A glutamate on one helix of YtxJ, a bacillithiol system protein from Bacillaceae, lies in the middle of the site this nanobody covers. All structures and binding effects described here are calculated, and none has been measured.

Target sequence: MIELKELQSNEELEQVWENSQQNPVLLFKHSTTCPISAGAFKQYQSFLEASDENLDGYIVKVIESKDISNQIAAETNVKHESPQIFLIKDKEVLWHTSHSKITAESISRELKNA

Starting nanobody: QVQLQESGGGLVQPGGSLRLSCAASGDTSNIHAMGWYRQAPGHQRELVAVKPKIARPEYTESVKGRFTISRDNARKMVYLQMNSLKPEDTAVYYCNARAYYNVGGELETESYWGQGTQVTVSS

Predicted complex (target, then binder):
């Protein structure tokens, strides 16, 4: 079981980038008012609950933390989407996807390929 | 508020190599990407290579496999290793930095440019 952590500041995002040099990082952009985002978030949670892997799991609420969400798009050079998930290792995006493509299976598959 | 200073340009024969350097100074903490553009006489400035903070480098097609962008001391130096140079690579090369400003939940971005360094590939 991997504990899910919510980002509350840009300083915490910088720490996420640094931590990606120690363990792979999953970073999820969530829209709390969107049913598609709620469905994708359940898939992400199911993955985290079932995983015994050594990785870090994060969430950003895109409406409440728009500044963090915008900083992610700028620093990864990946267009903002919501819901959206990133797999990051060694300060590089290895994989990202959005909307209904976010599943426990796709996360597990891409993590094995990392 | 970011200053960029290029160096390393010059005259080289076809097939030769050059390494361009760019030093960033000033308020560098908000830089989210650094890169190189070039402009040949009579042409528009074009992207050569960009290295985003949290992404793999991207290159224009004509330089893939020949040019490599890298960063040293993380956020303050960027380099462009140019191998197998061709006459069509002749241009002024400009260092570019893209920085963001986060004001009250709004993210604004600005580009900063160096003065340029001439690269001439000729026999």
């Amino acid at each position: 079981m991997i504990e899910l952590k919510e980002l509350q500041s840009n300083e915490e995002l910088e720490q996420v980038w640094e931590n990606s040099q120690q363990n792979p990082v999953l970073l999820f952009k969530h829209s709390t008012t969107c049913p598609i985002s709620a469905g994708a978030f359940k898939q992400y949670q199911s993955f985290l609950e079932a995983s015994d892997e050594n990785l870090d799991g994060y969430i950003v609420k895109v409406i409440e933390s728009k500044d963090i969400s915008n900083q992610i798009a700028a620093e990864t050079n990946v267009k903002h989407e919501s819901p959206q998930i990133f797999l990051i290792k060694d300060k590089e995006v290895l994989w990202h996807t959005s909307h209904s493509k976010i599943t426990a299976e796709s996360i597990s598959r891409e993590l094995k390929n990392a | 508020q970011v200053q960029l200073q290029e160096s390393g340009g010059g005259l080289v024969q076809p097939g030769g190599s050059l390494r361009l350097s760019c030093a960033a100074s000033g308020d560098t903490s908000n830089i989210h990407a650094m890169g190189w553009y070039r402009q040949a006489p009579g042409h528009q400035r074009e992207l050569v290579a960009v290295k985003p903070k949290i992404a793999r480098p991207e290159y224009t097609e004509s330089v893939k496999g020949r040019f490599t962008i890298s960063r040293d001391n993380a956020r303050k130096m960027v380099y462009l290793q140019m191998n197998s140079l061709k006459p069509e690579d002749t241009a002024v090369y400009y260092c570019n930095a893209r920085a963001y400003y986060n004001v009250g939940g709004e993210l604004e971005t600005e580009s900063y440019w160096g003065q340029g360094t001439q690269v001439t590939v000729s026999s």

Numbering is sequential along each chain, with no antibody scheme. The glutamate is the target's E75, and all three binder CDRs reach it: H32 from CDR1, K53 and I54 from CDR2, and Y100 from CDR3. Each candidate makes one replacement in the baseline, the best design so far.

## Candidate 1: K53L

The K53L variant is predicted to be far less able to bind the target. In CDR2, K53 lies against the target's E75 and forms salt bridges with it and E14. With leucine, the binder has no reliable placement. Presumably those neighbouring carboxylates need a positive partner, which a hydrocarbon cannot supply.

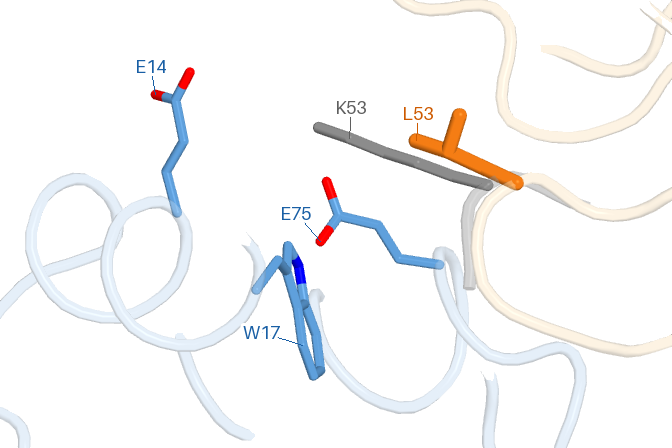
K53L near the target's E14, W17 and E75, with the old side chain gray, the new one orange and target residues blue. Here and below, any dashes link polar atoms that lie close in one sampled model; the discussion ignores those that don't recur across predictions.

## Candidate 2: Y100R

For modelled binding, Y100R is harmful. The tyrosine rests against the target's Q71 and E75 and hydrogen bonds to both, whereas the arginine variant finds no convincing position. A positive charge looks attractive beside E75, but apparently cannot make up for the flat ring and its hydroxyl.

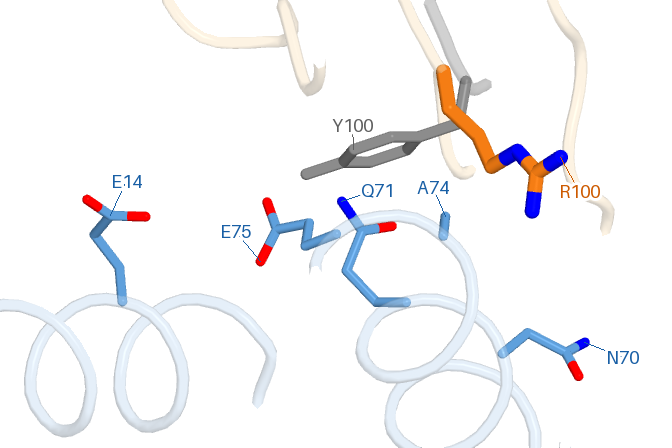
Y100R with the target's E14, N70, Q71, A74 and E75.

## Candidate 3: N102D

With N102D present, the binder's hold is expected to loosen. N102, in CDR3, sits against the target's D67, and with aspartate the docking becomes uncertain. The shape hardly changes, so repulsion between the carboxylates is a plausible cause.

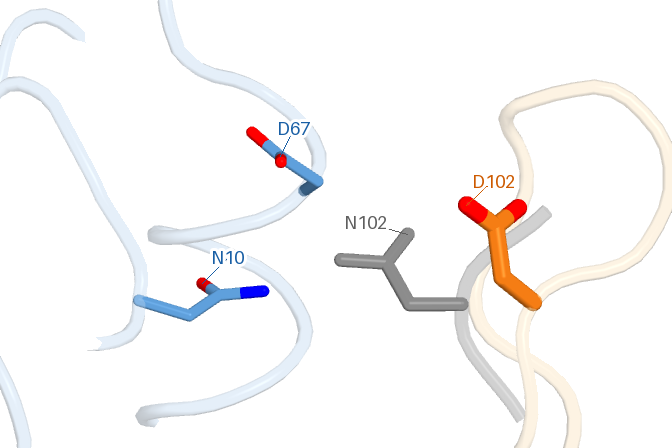
N102D beside the target's N10 and D67.

## Candidate 4: P52G

P52G probably impairs binding, going by the prediction. The CDR2 proline touches N77 in a target loop, while glycine leaves the complex poorly defined. Removing the ring may both sacrifice that contact and slacken the backbone carrying K53 and I54.

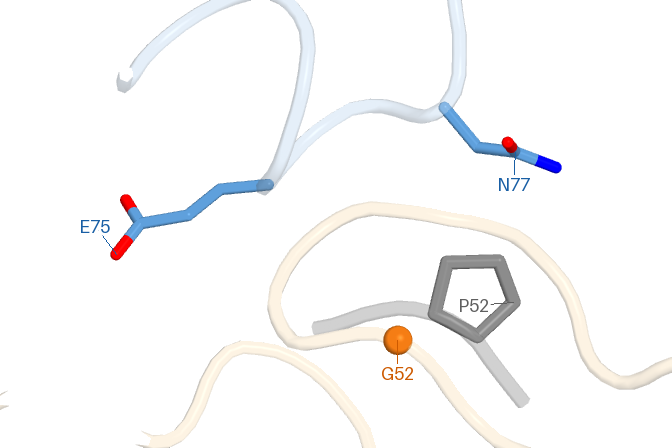
P52G near the target's E75 and N77.

## Candidate 5: E58I

Following E58I, the binder is predicted to bind about as tightly as the baseline. Glutamate and isoleucine alike only graze the target's N77, so this CDR2 position seems to have little at stake. The baseline keeps E58.

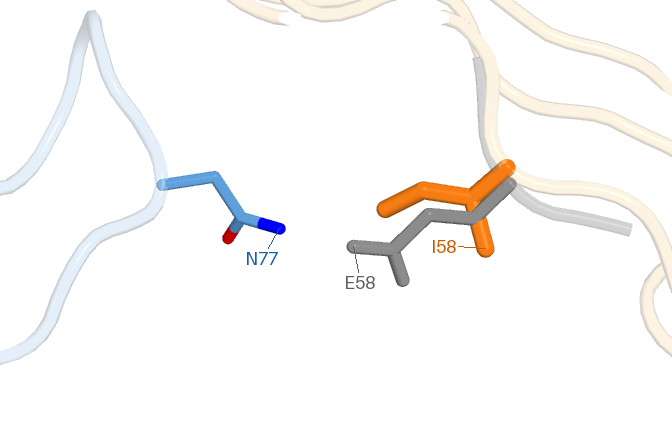
E58I beside the target's N77.

## Candidate 6: N102F

The N102F variant is computed to be less able to bind. Where asparagine meets the target's D67, phenylalanine yields no dependable arrangement of the complex. A large nonpolar ring is likely a poor neighbour for that carboxylate.

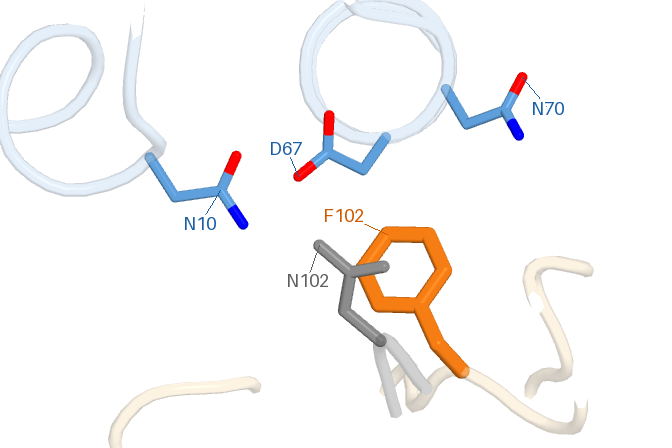
N102F with the target's N10, D67 and N70.

## Candidate 7: P52H

For predicted binding, P52H is strongly beneficial. Histidine keeps the contact that proline has with the target's N77 and adds a hydrogen bond to it. The imidazole offers an amide both a flat surface and polar nitrogens, which may explain the gain. This design becomes the baseline.

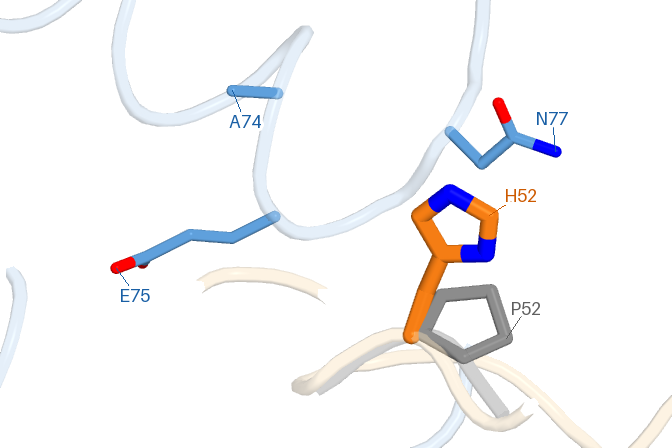
P52H near the target's A74, E75 and N77.

## Candidate 8: V103G

Given V103G, the modelled hold on the target loosens. Neither valine nor glycine makes a lasting target contact from this CDR3 position, so the contacts do not explain it. Glycine may simply make the loop too mobile.

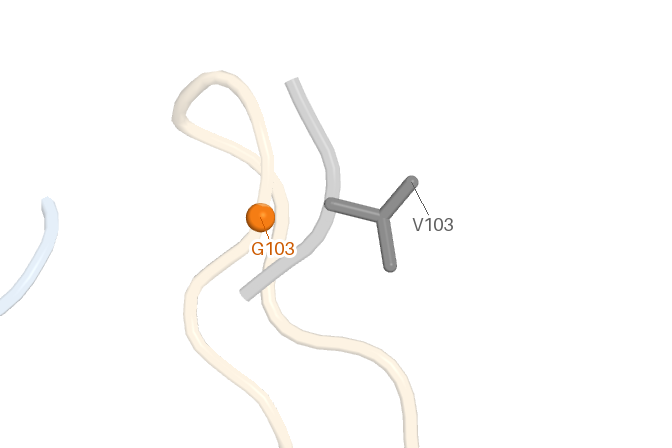
V103G, with no target residue close enough to draw.

## Candidate 9: H52Q

H52Q is predicted to impair binding severely. Histidine lies against the target's N77 and hydrogen bonds to it, but with glutamine the binder cannot be placed with confidence. Glutamine can also hydrogen bond, so polarity alone seems insufficient. Since proline also outperforms glycine here, a ring's defined shape may matter.

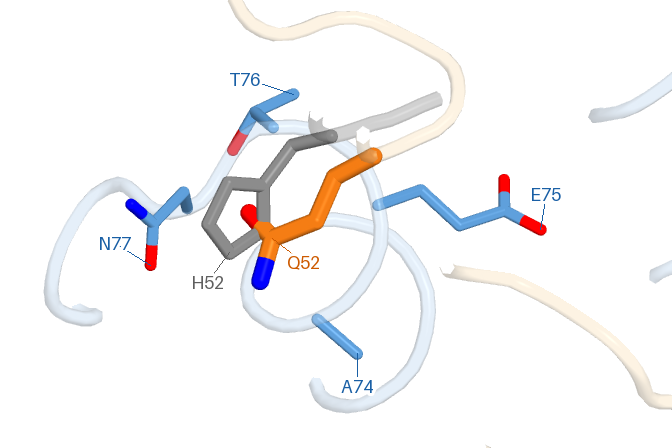
H52Q with the target's A74, E75, T76 and N77.

## Candidate 10: L107H

After L107H, the binder is expected to bind less tightly than the baseline. The CDR3 leucine covers the target's N70 and A74, and histidine trades that packing for a hydrogen bond to N70. The binder's Y100 also gains packing and a hydrogen bond at N70, while losing its bond to Q71 and its packing against E75. The new interactions apparently do not repay those losses.

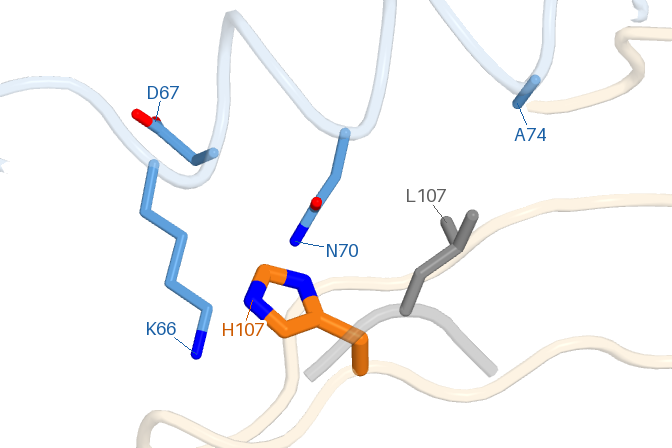
L107H among the target's K66, D67, N70 and A74.

## Candidate 11: R56K

The R56K variant is predicted to bind about as well as the baseline. In CDR2, arginine lies along E92 of a target strand and forms a salt bridge with it. Lysine keeps the packing without the bridge, suggesting that this particular ion pair adds little. R56 stays.

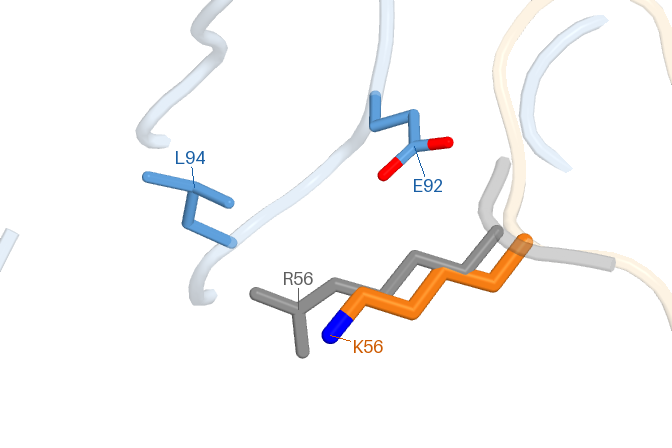
R56K near the target's E92 and L94.

## Candidate 12: K51Y

For computed binding, K51Y is very harmful. K51 has no persistent contact with the target, yet tyrosine leaves the binding geometry unresolved. The effect may be indirect, through the shape of CDR2, where H52, K53 and I54 come next.

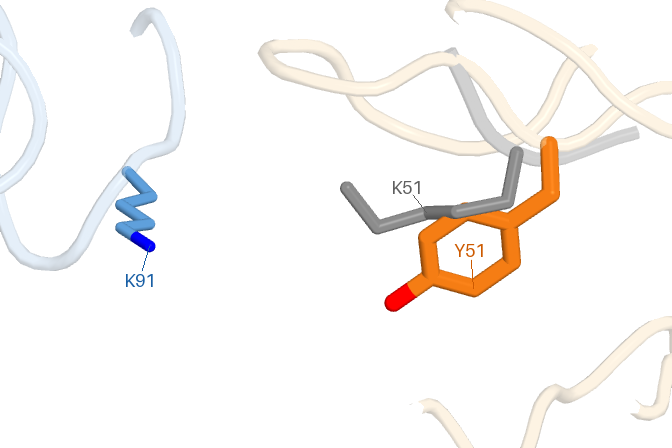
K51Y with the target's K91.

## Candidate 13: N102Y

With N102Y in place, the predicted hold weakens. In the current baseline, asparagine touches the target's D67 and hydrogen bonds to N70. Tyrosine retains only the D67 contact. Taken with aspartate and phenylalanine, this suggests the position suits a small, neutral, polar side chain.

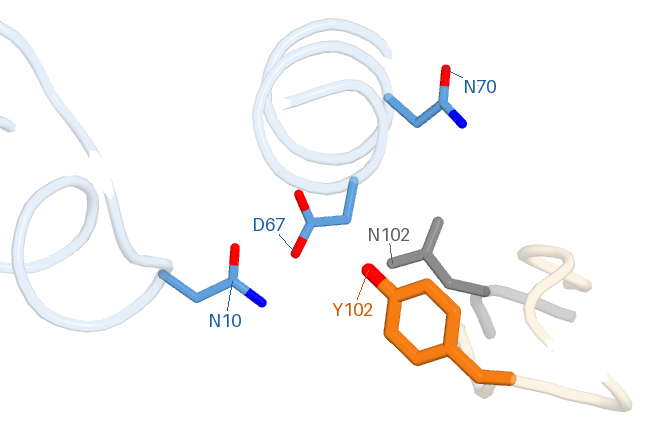
N102Y beside the target's N10, D67 and N70.

## Candidate 14: K51L

K51L is expected to impair binding greatly. Leucine, like lysine, has no steady hold on the target, but contacts vanish elsewhere: binder H32 leaves E75, Y100 loses its hydrogen bond to Q71, and N102 leaves D67. With tyrosine also costly, I infer that K51 helps organise the binding loops.

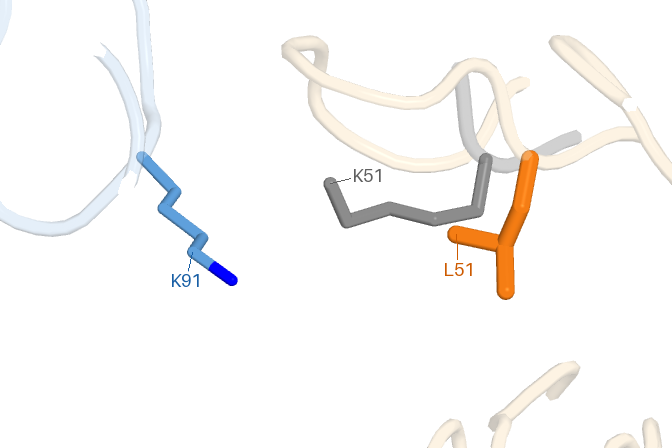
K51L with the target's K91.

## Candidate 15: L107I

Following L107I, the binder is modelled as binding less tightly. Leucine reaches the target's N70 and A74, but isoleucine reaches only N70, and binder Y100 stops packing against E75. Histidine gives up those same A74 and E75 contacts, so leucine's shape seems to matter beyond its hydrophobicity.

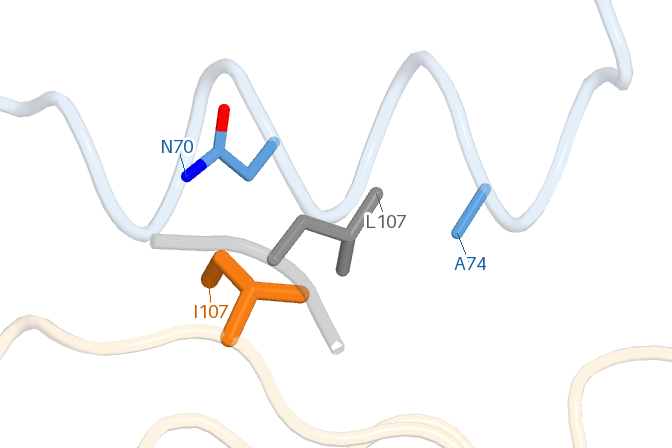
L107I near the target's N70 and A74.

## Candidate 16: H32F

The H32F variant is predicted to be better able to bind. In CDR1, histidine rests on the target's A74 and E75 and hydrogen bonds to the A74 backbone. Phenylalanine loses the bond but keeps the packing. Its larger, nonpolar ring plausibly suits the alanine methyl and the aliphatic part of the glutamate. H32F is carried forward.

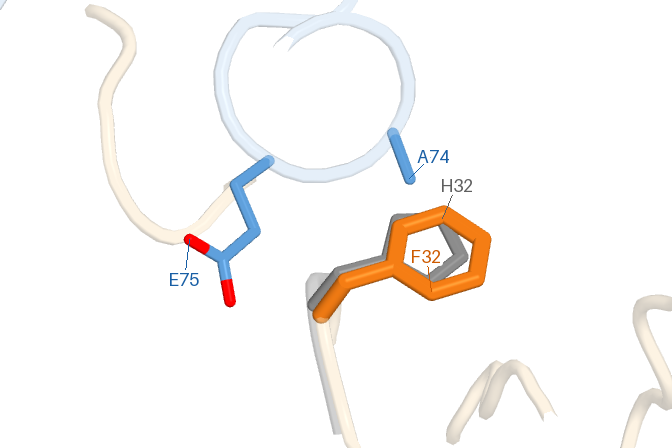
H32F against the target's A74 and E75.

## The resulting design

The best design combines P52H and H32F. Its predicted binding is far better than that of the starting nanobody, and its interface is modelled with confidence.

Final sequence: QVQLQESGGGLVQPGGSLRLSCAASGDTSNIFAMGWYRQAPGHQRELVAVKHKIARPEYTESVKGRFTISRDNARKMVYLQMNSLKPEDTAVYYCNARAYYNVGGELETESYWGQGTQVTVSS

Some details differ in this model. H52 still lies against the target's N77, but the hydrogen bond to N77 comes from binder E58. Y100 contacts Q71 and A74, N102 no longer features at the interface, and binder E106 forms a salt bridge with the target's K66.

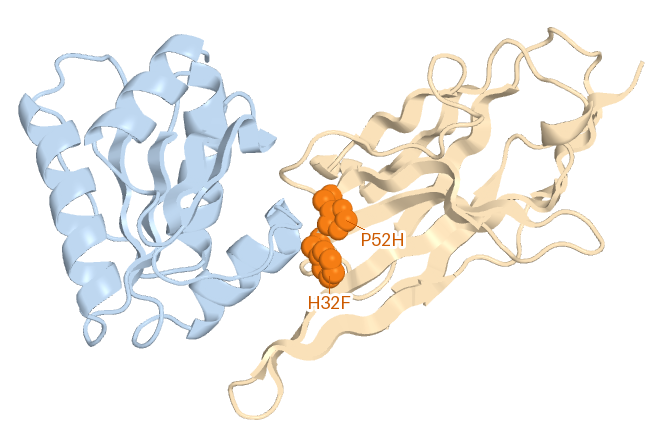
The final complex, with the target pale blue, the binder pale orange and side chains that differ from the start as orange spheres.

## What this target wants

The predictions favor a binder built around the target's E75. Binder position 53 needs a positive charge, here lysine, to bridge E14 and E75. Next to it, I54 contacts the target's W17, E75, T76, K91 and E92 and makes a backbone-to-backbone hydrogen bond with E75. It looks central, although no candidate tests it.

Rings are favored around this core: phenylalanine at 32 over A74 and E75, histidine at 52 against N77, and tyrosine at 100 against Q71. Leucine suits 107, and asparagine outperforms everything tried at 102. Positions 56 and 58 tolerate lysine and isoleucine respectively, without gain.

The predictions argue against an acid or a bulky aromatic beside the target's D67, glycine or glutamine at 52, arginine at 100, and trading the packing of L107 for a hydrogen bond. They also favor keeping the binder's K51 and V103, where every replacement tried is costly even though neither residue steadily touches the target.